# Designing a minibinder for an FMN-binding protein

A tryptophan on a helix is the landmark of this site on an FMN-binding protein from Actinomycetes. Around it lie arginine, glutamine and tyrosine side chains and a glycine-rich loop. The binder has 85 residues. All structures and binding effects here are computed, and none has been tested experimentally.

Target sequence (possibly one domain of the protein): MTRTVKGSVVQTQFGPVQVQVTLNGNKITTIKALQTPQGGRSSWINKQAVPYLVQQTLTAQSAAIQGVGGATYTTEGWITSLQSALSK

Starting binder: GEEYVRIFEFRKSPGSPPLIFIVPVEPDDVEEIVARLDRLKNNPNAAEVAAEIRRVFEERGEHDFPDLPPGATLDKSVVIRRRVQ

This is the structural model for those sequences.
Amino acid sequence: MTRTVKGSVVQTQFGPVQVQVTLNGNKITTIKALQTPQGGRSSWINKQAVPYLVQQTLTAQSAAIQGVGGATYTTEGWITSLQSALSK
Amino acid sequence: GEEYVRIFEFRKSPGSPPLIFIVPVEPDDVEEIVARLDRLKNNPNAAEVAAEIRRVFEERGEHDFPDLPPGATLDKSVVIRRRVQ
Repeated sequence: MTRTVKGSVVQTQFGPVQVQVTLNGNKITTIKALQTPQGGRSSWINKQAVPYLVQQTLTAQSAAIQGVGGATYTTEGWITSLQSALSK
Repeated sequence: GEEYVRIFEFRKSPGSPPLIFIVPVEPDDVEEIVARLDRLKNNPNAAEVAAEIRRVFEERGEHDFPDLPPGATLDKSVVIRRRVQ
């Protein structure tokens, strides 16, 4: 059964982070960023980091990912929002 | 002006997930920082590459830079550019 779940909105020093996952049974089939920190350099860095966070999540099938060096707050918010989504 | 990021991908082994480092480069510090980062793209010693990236982050007051596991290698380095209005 396929279901789509939004994670919590995680407030960071540079703005909100929120993910949405689609699951088929226990398998994460899709994850996307609904919100990422905005503003100047942060939005540009986040745009580059998100594809890697997606790949890491799909490979790990969990929130236990390495993250992206240089995008610390986005990585932490991603993990927290993802944990929230997977608990629902 | 023009800004860009240099993305370094390290791997512990060929099948492992990549260890990703995104290093932003701004127009104001471009010449020296660019040269330091450009020299890294051809350096086969992953430990030296990671140490230099760490030094760049530390010079900018940025933290939370994970250590590379022993035996990790630099798989590739990518530059992504954009114009700043």

Mutations are always in the binder. Each design is built on and compared with the working design, the best so far.

## I80Y/R82W

Q: What do two aromatics on the third strand do?

A: I80Y/R82W is expected to hurt and is set aside. Binder I80 and R82 both lie against target W44, with I80 also touching Q48. The mutant cannot be placed reliably. Crowding by the rings is plausible, but neither can be singled out.

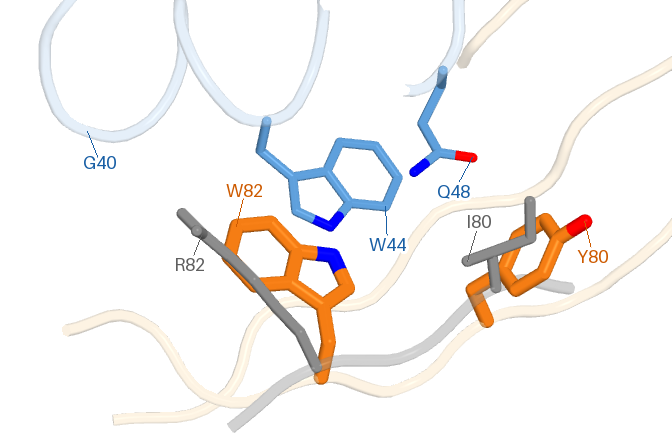
I80Y/R82W near target G40, W44 and Q48, with old side chains gray, new ones orange and target residues blue. Each close-up shows one of several predicted models, with close polar atoms joined by dashes; the text counts only contacts that most of the models share.

## F21H/A72Y

Q: What follows from histidine on the second strand and tyrosine in a loop?

A: F21H/A72Y brings a predicted gain and becomes the working design. H21 rests against target G69, which F21 only grazed. Y72 hydrogen-bonds to target Q66, where alanine had no lasting contact. Binder D64 and F65 also gain contacts with target G70 and G69, respectively. A closer fit to this loop may explain the gain, though the mutations' shares are unknown.

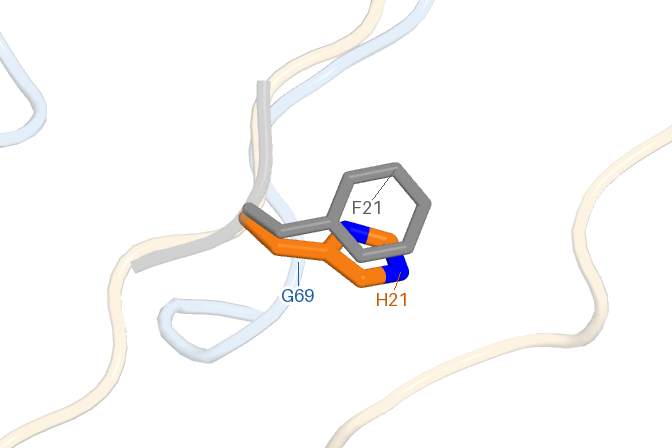
F21H beside target G69.

## I22T/F57Y

Q: How does adding hydroxyls on the second strand and second helix affect binding?

A: I22T/F57Y is a large predicted loss and is dropped. Binder I22 nestles against target Q48, A49 and V68 and makes a backbone hydrogen bond with G69, while F57 has no stable contact. No dependable complex emerges. Threonine probably suits this largely nonpolar patch poorly, though F57Y may contribute.

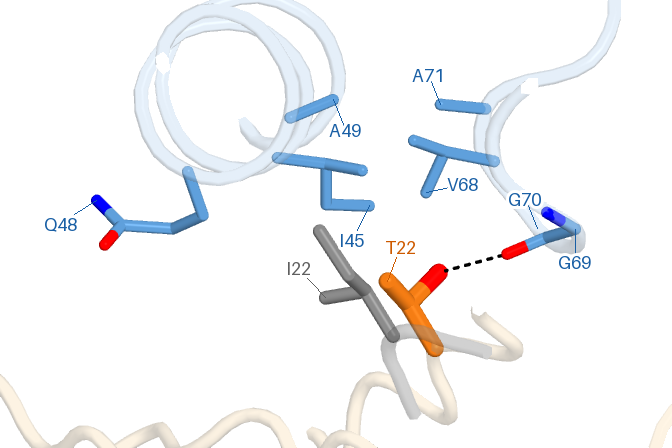
I22T among target I45, Q48, A49 and V68.

## V5F/F65P

Q: What happens with phenylalanine on the first strand and proline in a loop?

A: V5F/F65P is expected to hurt, so the working design stays. Binder V5 touches target W44 and Q48, whereas F5 reaches R41, W44 and I45. P65 gives up phenylalanine's contacts with target G69 and G70, and binder D64 lets go of G70. The new ring apparently cannot offset the loosened loop.

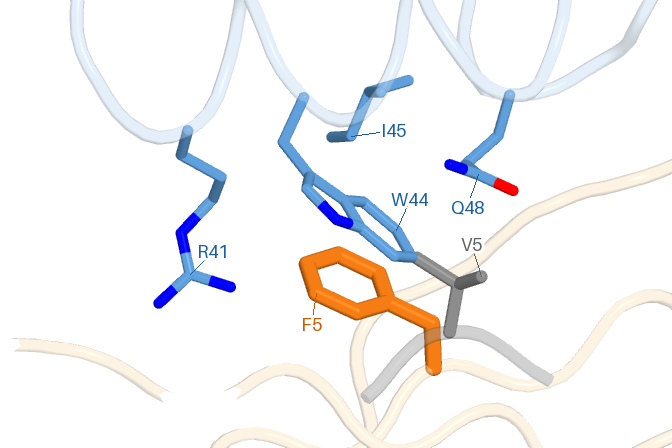
V5F near target R41, W44, I45 and Q48.

## I20N/P66G

Q: How do a polar strand residue and a more flexible loop fare?

A: I20N/P66G is expected to hurt badly and is discarded. Binder I20 sits against target Y52 and V68, with its backbone bonded to G69, which binder P66 only brushes. The mutant's placement is uncertain. Asparagine likely makes a poor partner for that ring and valine, and glycine may add disorder.

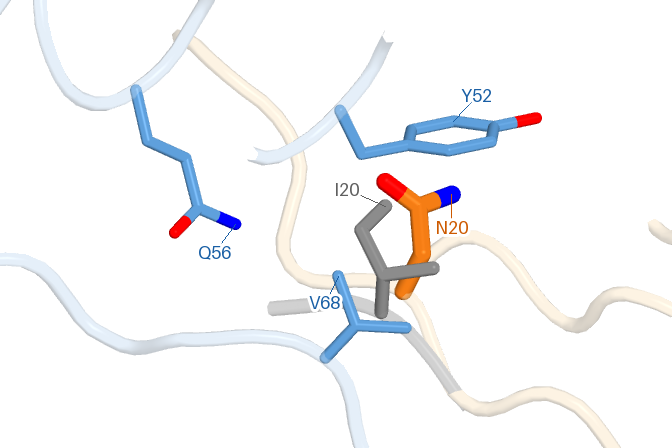
I20N near target Y52, Q56 and V68.

## I22N/I80V

Q: What if two strand isoleucines change together?

A: A large predicted loss rules out I22N/I80V, which has no credible binding arrangement. N22 puts an amide where isoleucine met target A49 and V68, and V80 shortens a side chain that touched target W44 and Q48. Both could weaken nonpolar packing.

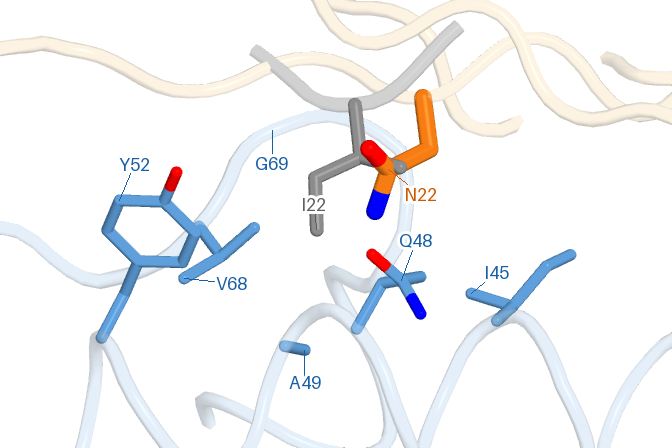
I22N among target I45, Q48, A49 and V68.

## V5F/K76P

Q: What does phenylalanine at position 5 do alongside a third-strand proline?

A: V5F/K76P is a predicted loss and is not kept. The complex becomes too uncertain to read. Binder K76 had no regular target contact, but proline could disturb its strand, and F5 may fit less well than valine beside target W44 and Q48.

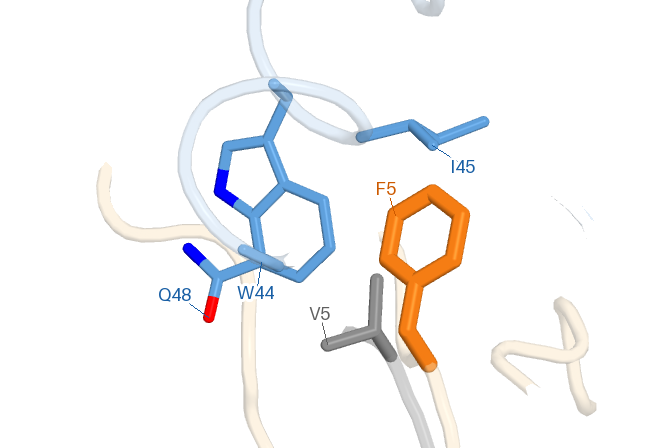
V5F beside target W44, I45 and Q48.

## P24N/D64N

Q: What do asparagines on the second strand and in a loop change?

A: P24N/D64N is expected to hurt and is set aside. N24 keeps proline's contact with target I45 but not R41. N64 loses aspartate's hydrogen bonds to target G70 and T72. Target R41 switches its salt bridge from binder E62 to E3, and binder Y72 releases target Q66. Together these changes suggest a shifted binder.

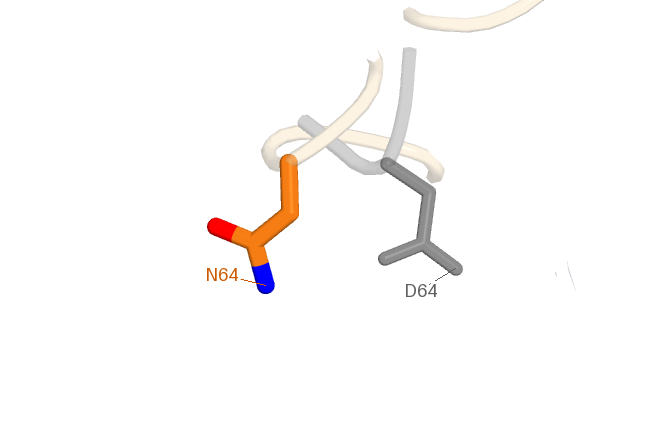
D64N, with the old binder laid onto the new pose and no target residue close enough to draw.

## R60W

Q: What happens when tryptophan replaces a charge on the second helix?

A: R60W gives a predicted loss, leaving the working design unchanged. Removing binder R60 should ease repulsion with target R41, but W60 finds no lasting partner. Binder D64 loses packing against target G70, Y72 loses its bond to target Q66, and binder R82 nears the like-charged target K47. These indirect costs may outweigh the relief.

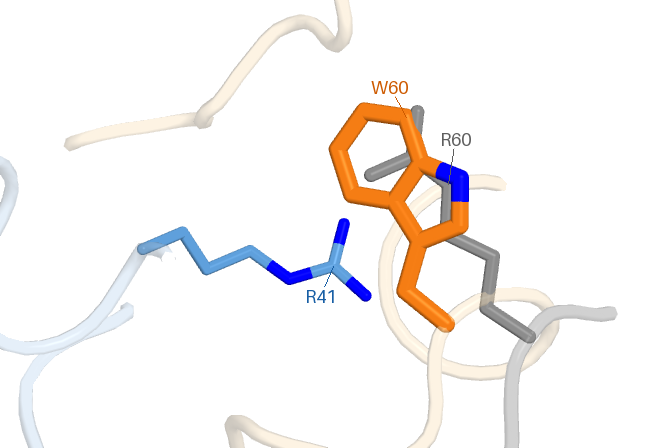
R60W near target R41, with the old binder laid onto the new pose.

## P17K

Q: How does lysine fare in the loop before the second strand?

A: P17K is expected to hurt and is dropped. Binder P17 skims target T59, while K17 only skims Q66. The hydrogen bond from binder Y72 to target Q66 disappears. Proline may help hold this edge in shape, though such faint contacts explain little.

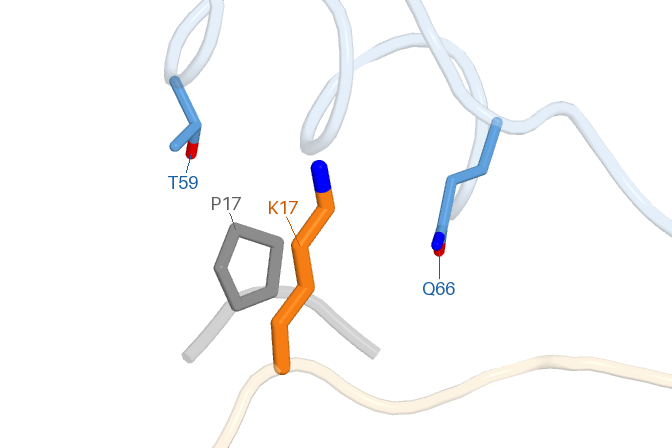
P17K near target T59 and Q66.

## P17A/D64L

Q: What comes of nonpolar replacements in two loops?

A: P17A/D64L is a predicted loss and is discarded, with no clear docking position. Binder P17 hardly meets the target, whereas D64 hydrogen-bonds to target G70 and T72. Leucine may unsettle that polar contact region, although P17A could also matter.

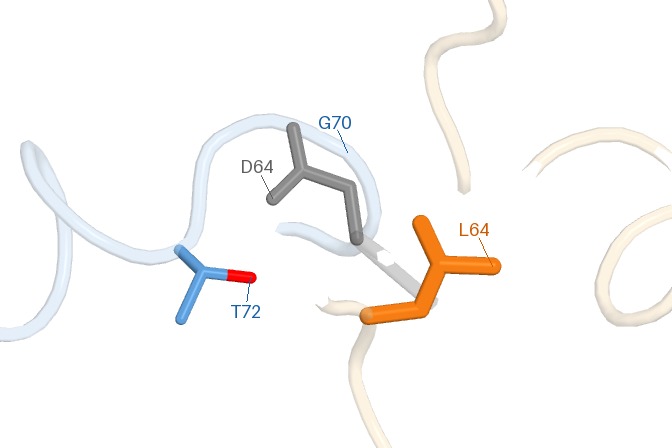
D64L beside target G70 and T72.

## I20T/F65P

Q: What is the effect of a strand threonine with a loop proline?

A: I20T/F65P is expected to hurt severely and is not kept. The model cannot settle on a complex. Threonine offers less nonpolar surface than I20 to target Y52 and V68, and proline removes the ring covering target G69 and G70. Either could be responsible.

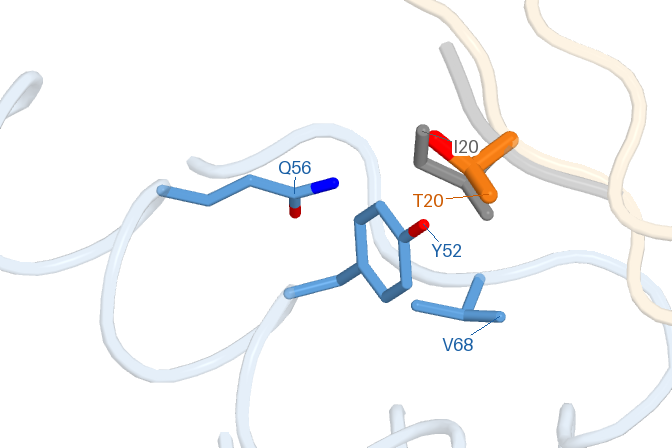
I20T near target Y52, Q56 and V68.

## I22N

Q: What does asparagine at position 22 do alone?

A: I22N causes a large predicted loss and is discarded. This mutation alone is enough to leave the binder without a reliable placement. An amide against target A49 and V68 probably sheds water without finding replacement hydrogen bonds, a cost isoleucine avoids.

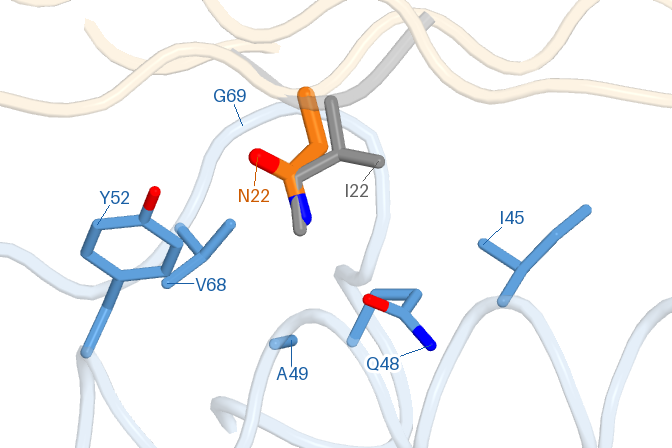
I22N among target A49, Y52, V68 and G69.

## R60P/E62K

Q: What if both charges near target R41 change?

A: R60P/E62K is expected to hurt greatly and is set aside. No trustworthy complex is found. Lysine puts a positive charge where binder E62 formed a salt bridge with target R41, and proline may distort the second helix. Their effects cannot be separated.

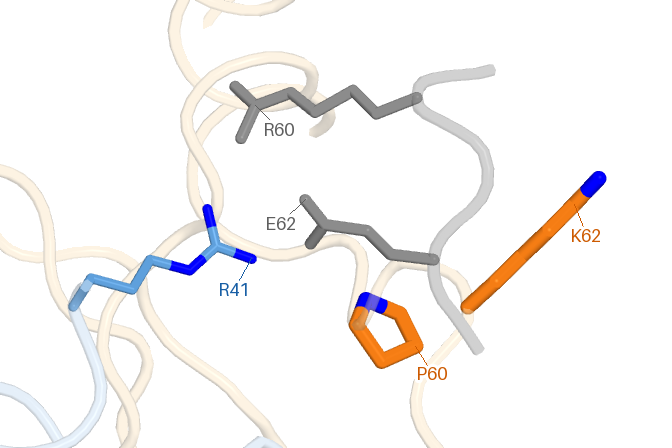
R60P/E62K near target R41, with the variant laid onto the earlier design's pose.

## R82Y

Q: How does tyrosine compare with arginine on the third strand?

A: R82Y is expected to help and joins the working design. Y82 keeps arginine's contact with target W44 and adds a hydrogen bond to Q48, which binder I7 now touches too. Tyrosine seems to suit both neighbors, offering a ring to the tryptophan and a hydroxyl to the glutamine.

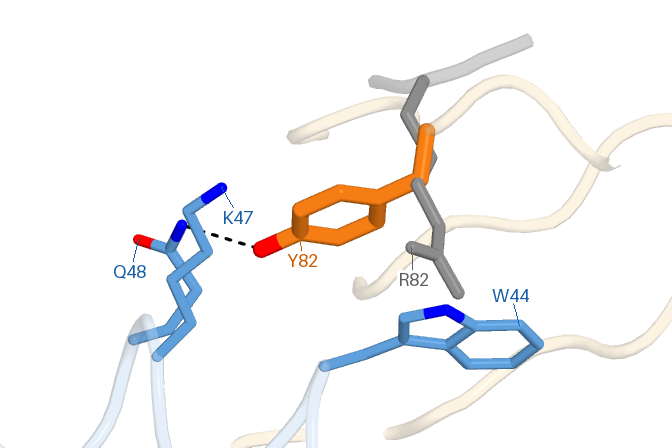
R82Y near target W44, K47 and Q48.

## I7V/G15N

Q: What follows from a shorter first-strand side chain and a loop asparagine?

A: I7V/G15N is a predicted loss and is dropped. V7 still meets target Y52 but no longer Q48. Binder Y82 loses its bond to that glutamine, and E3 loses packing against target W44. Position 15 has no consistent contact either way, so shortening I7 is the likelier, though unproven, cause.

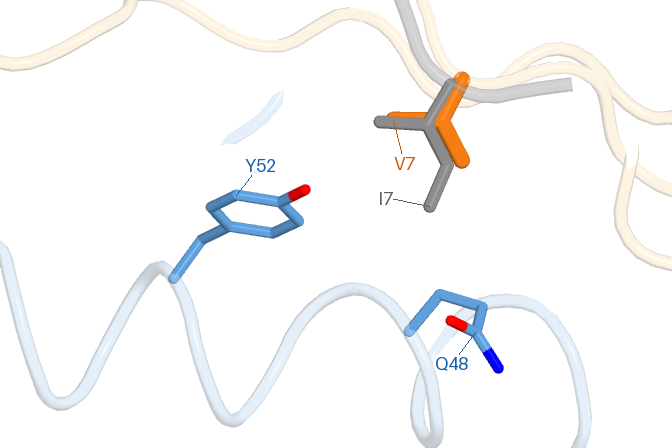
I7V beside target Q48 and Y52.

## E3M/P24A

Q: What do methionine on the first strand and alanine on the second change?

A: E3M/P24A delivers a large predicted gain and becomes the working design. M3 gives up glutamate's hydrogen bond to target W44 but still lies against it, as suits a flexible nonpolar chain. A24 retains proline's contacts with target R41 and I45 and adds a backbone hydrogen bond to R41. Binder E26 also gains contact with target R41, and V84 with W44. Neither mutation can take sole credit.

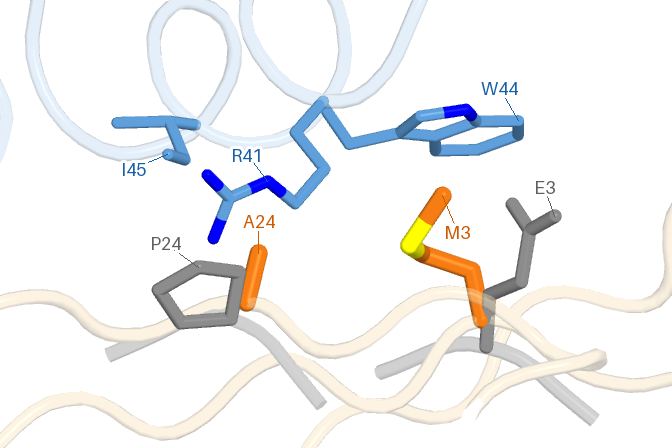
E3M/P24A near target R41, W44 and I45.

## I22V/R60G

Q: How do smaller residues on the second strand and second helix fare?

A: I22V/R60G is expected to hurt substantially and is not kept. V22 keeps target I45, V68 and the backbone bond to G69, but loses Q48 and A49. G60 removes the like charge near target R41, yet may loosen its helix. Binder D64 loses packing against target G70, while E62 and H63 newly touch target F14 and I45, respectively. Valine probably underfills its site, though glycine may share the blame.

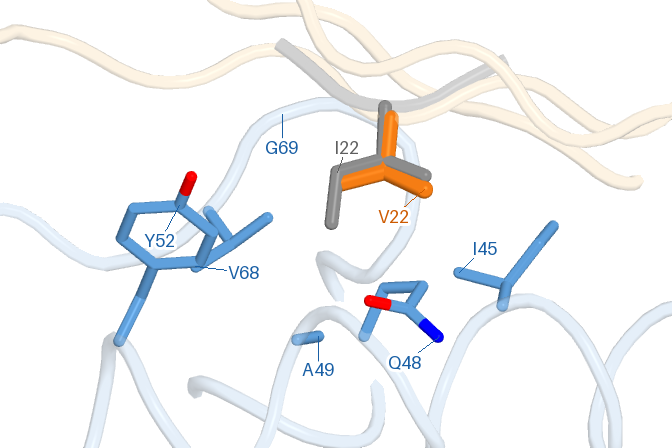
I22V among target I45, Q48, A49 and V68.

## The resulting binder

The best design carries E3M/F21H/P24A/A72Y/R82Y. It shows a large predicted gain over the start, with a confidently modeled interface.

Final binder: GEMYVRIFEFRKSPGSPPLIHIVAVEPDDVEEIVARLDRLKNNPNAAEVAAEIRRVFEERGEHDFPDLPPGYTLDKSVVIRYRVQ

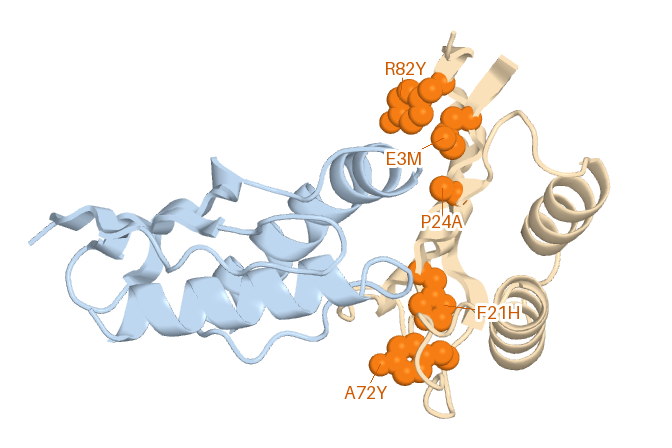
The final complex, with the target pale blue, the binder pale orange and side chains that differ from the start as orange spheres.

## What this target wants

The predictions favor a strand whose backbone bonds to target G69, with binder I20 and I22 filling the nonpolar surface around target A49, Y52 and V68. Binder H21, D64 and F65 sit along the glycine-rich loop, with D64 also bonding to target T72.

Around target W44 and Q48, they favor nonpolar binder residues such as M3, I7, I80 and V84, plus Y82 for its ring and hydroxyl. Near target R41, they favor a small residue at binder position 24 and an acid at 62.

They disfavor polar or shorter side chains at binder positions 20 and 22, replacing D64 or F65, and new prolines, although most of this evidence comes from paired mutations. Even binder R60 appears worth keeping despite its like-charged neighbor, since every design that replaces it is a predicted loss.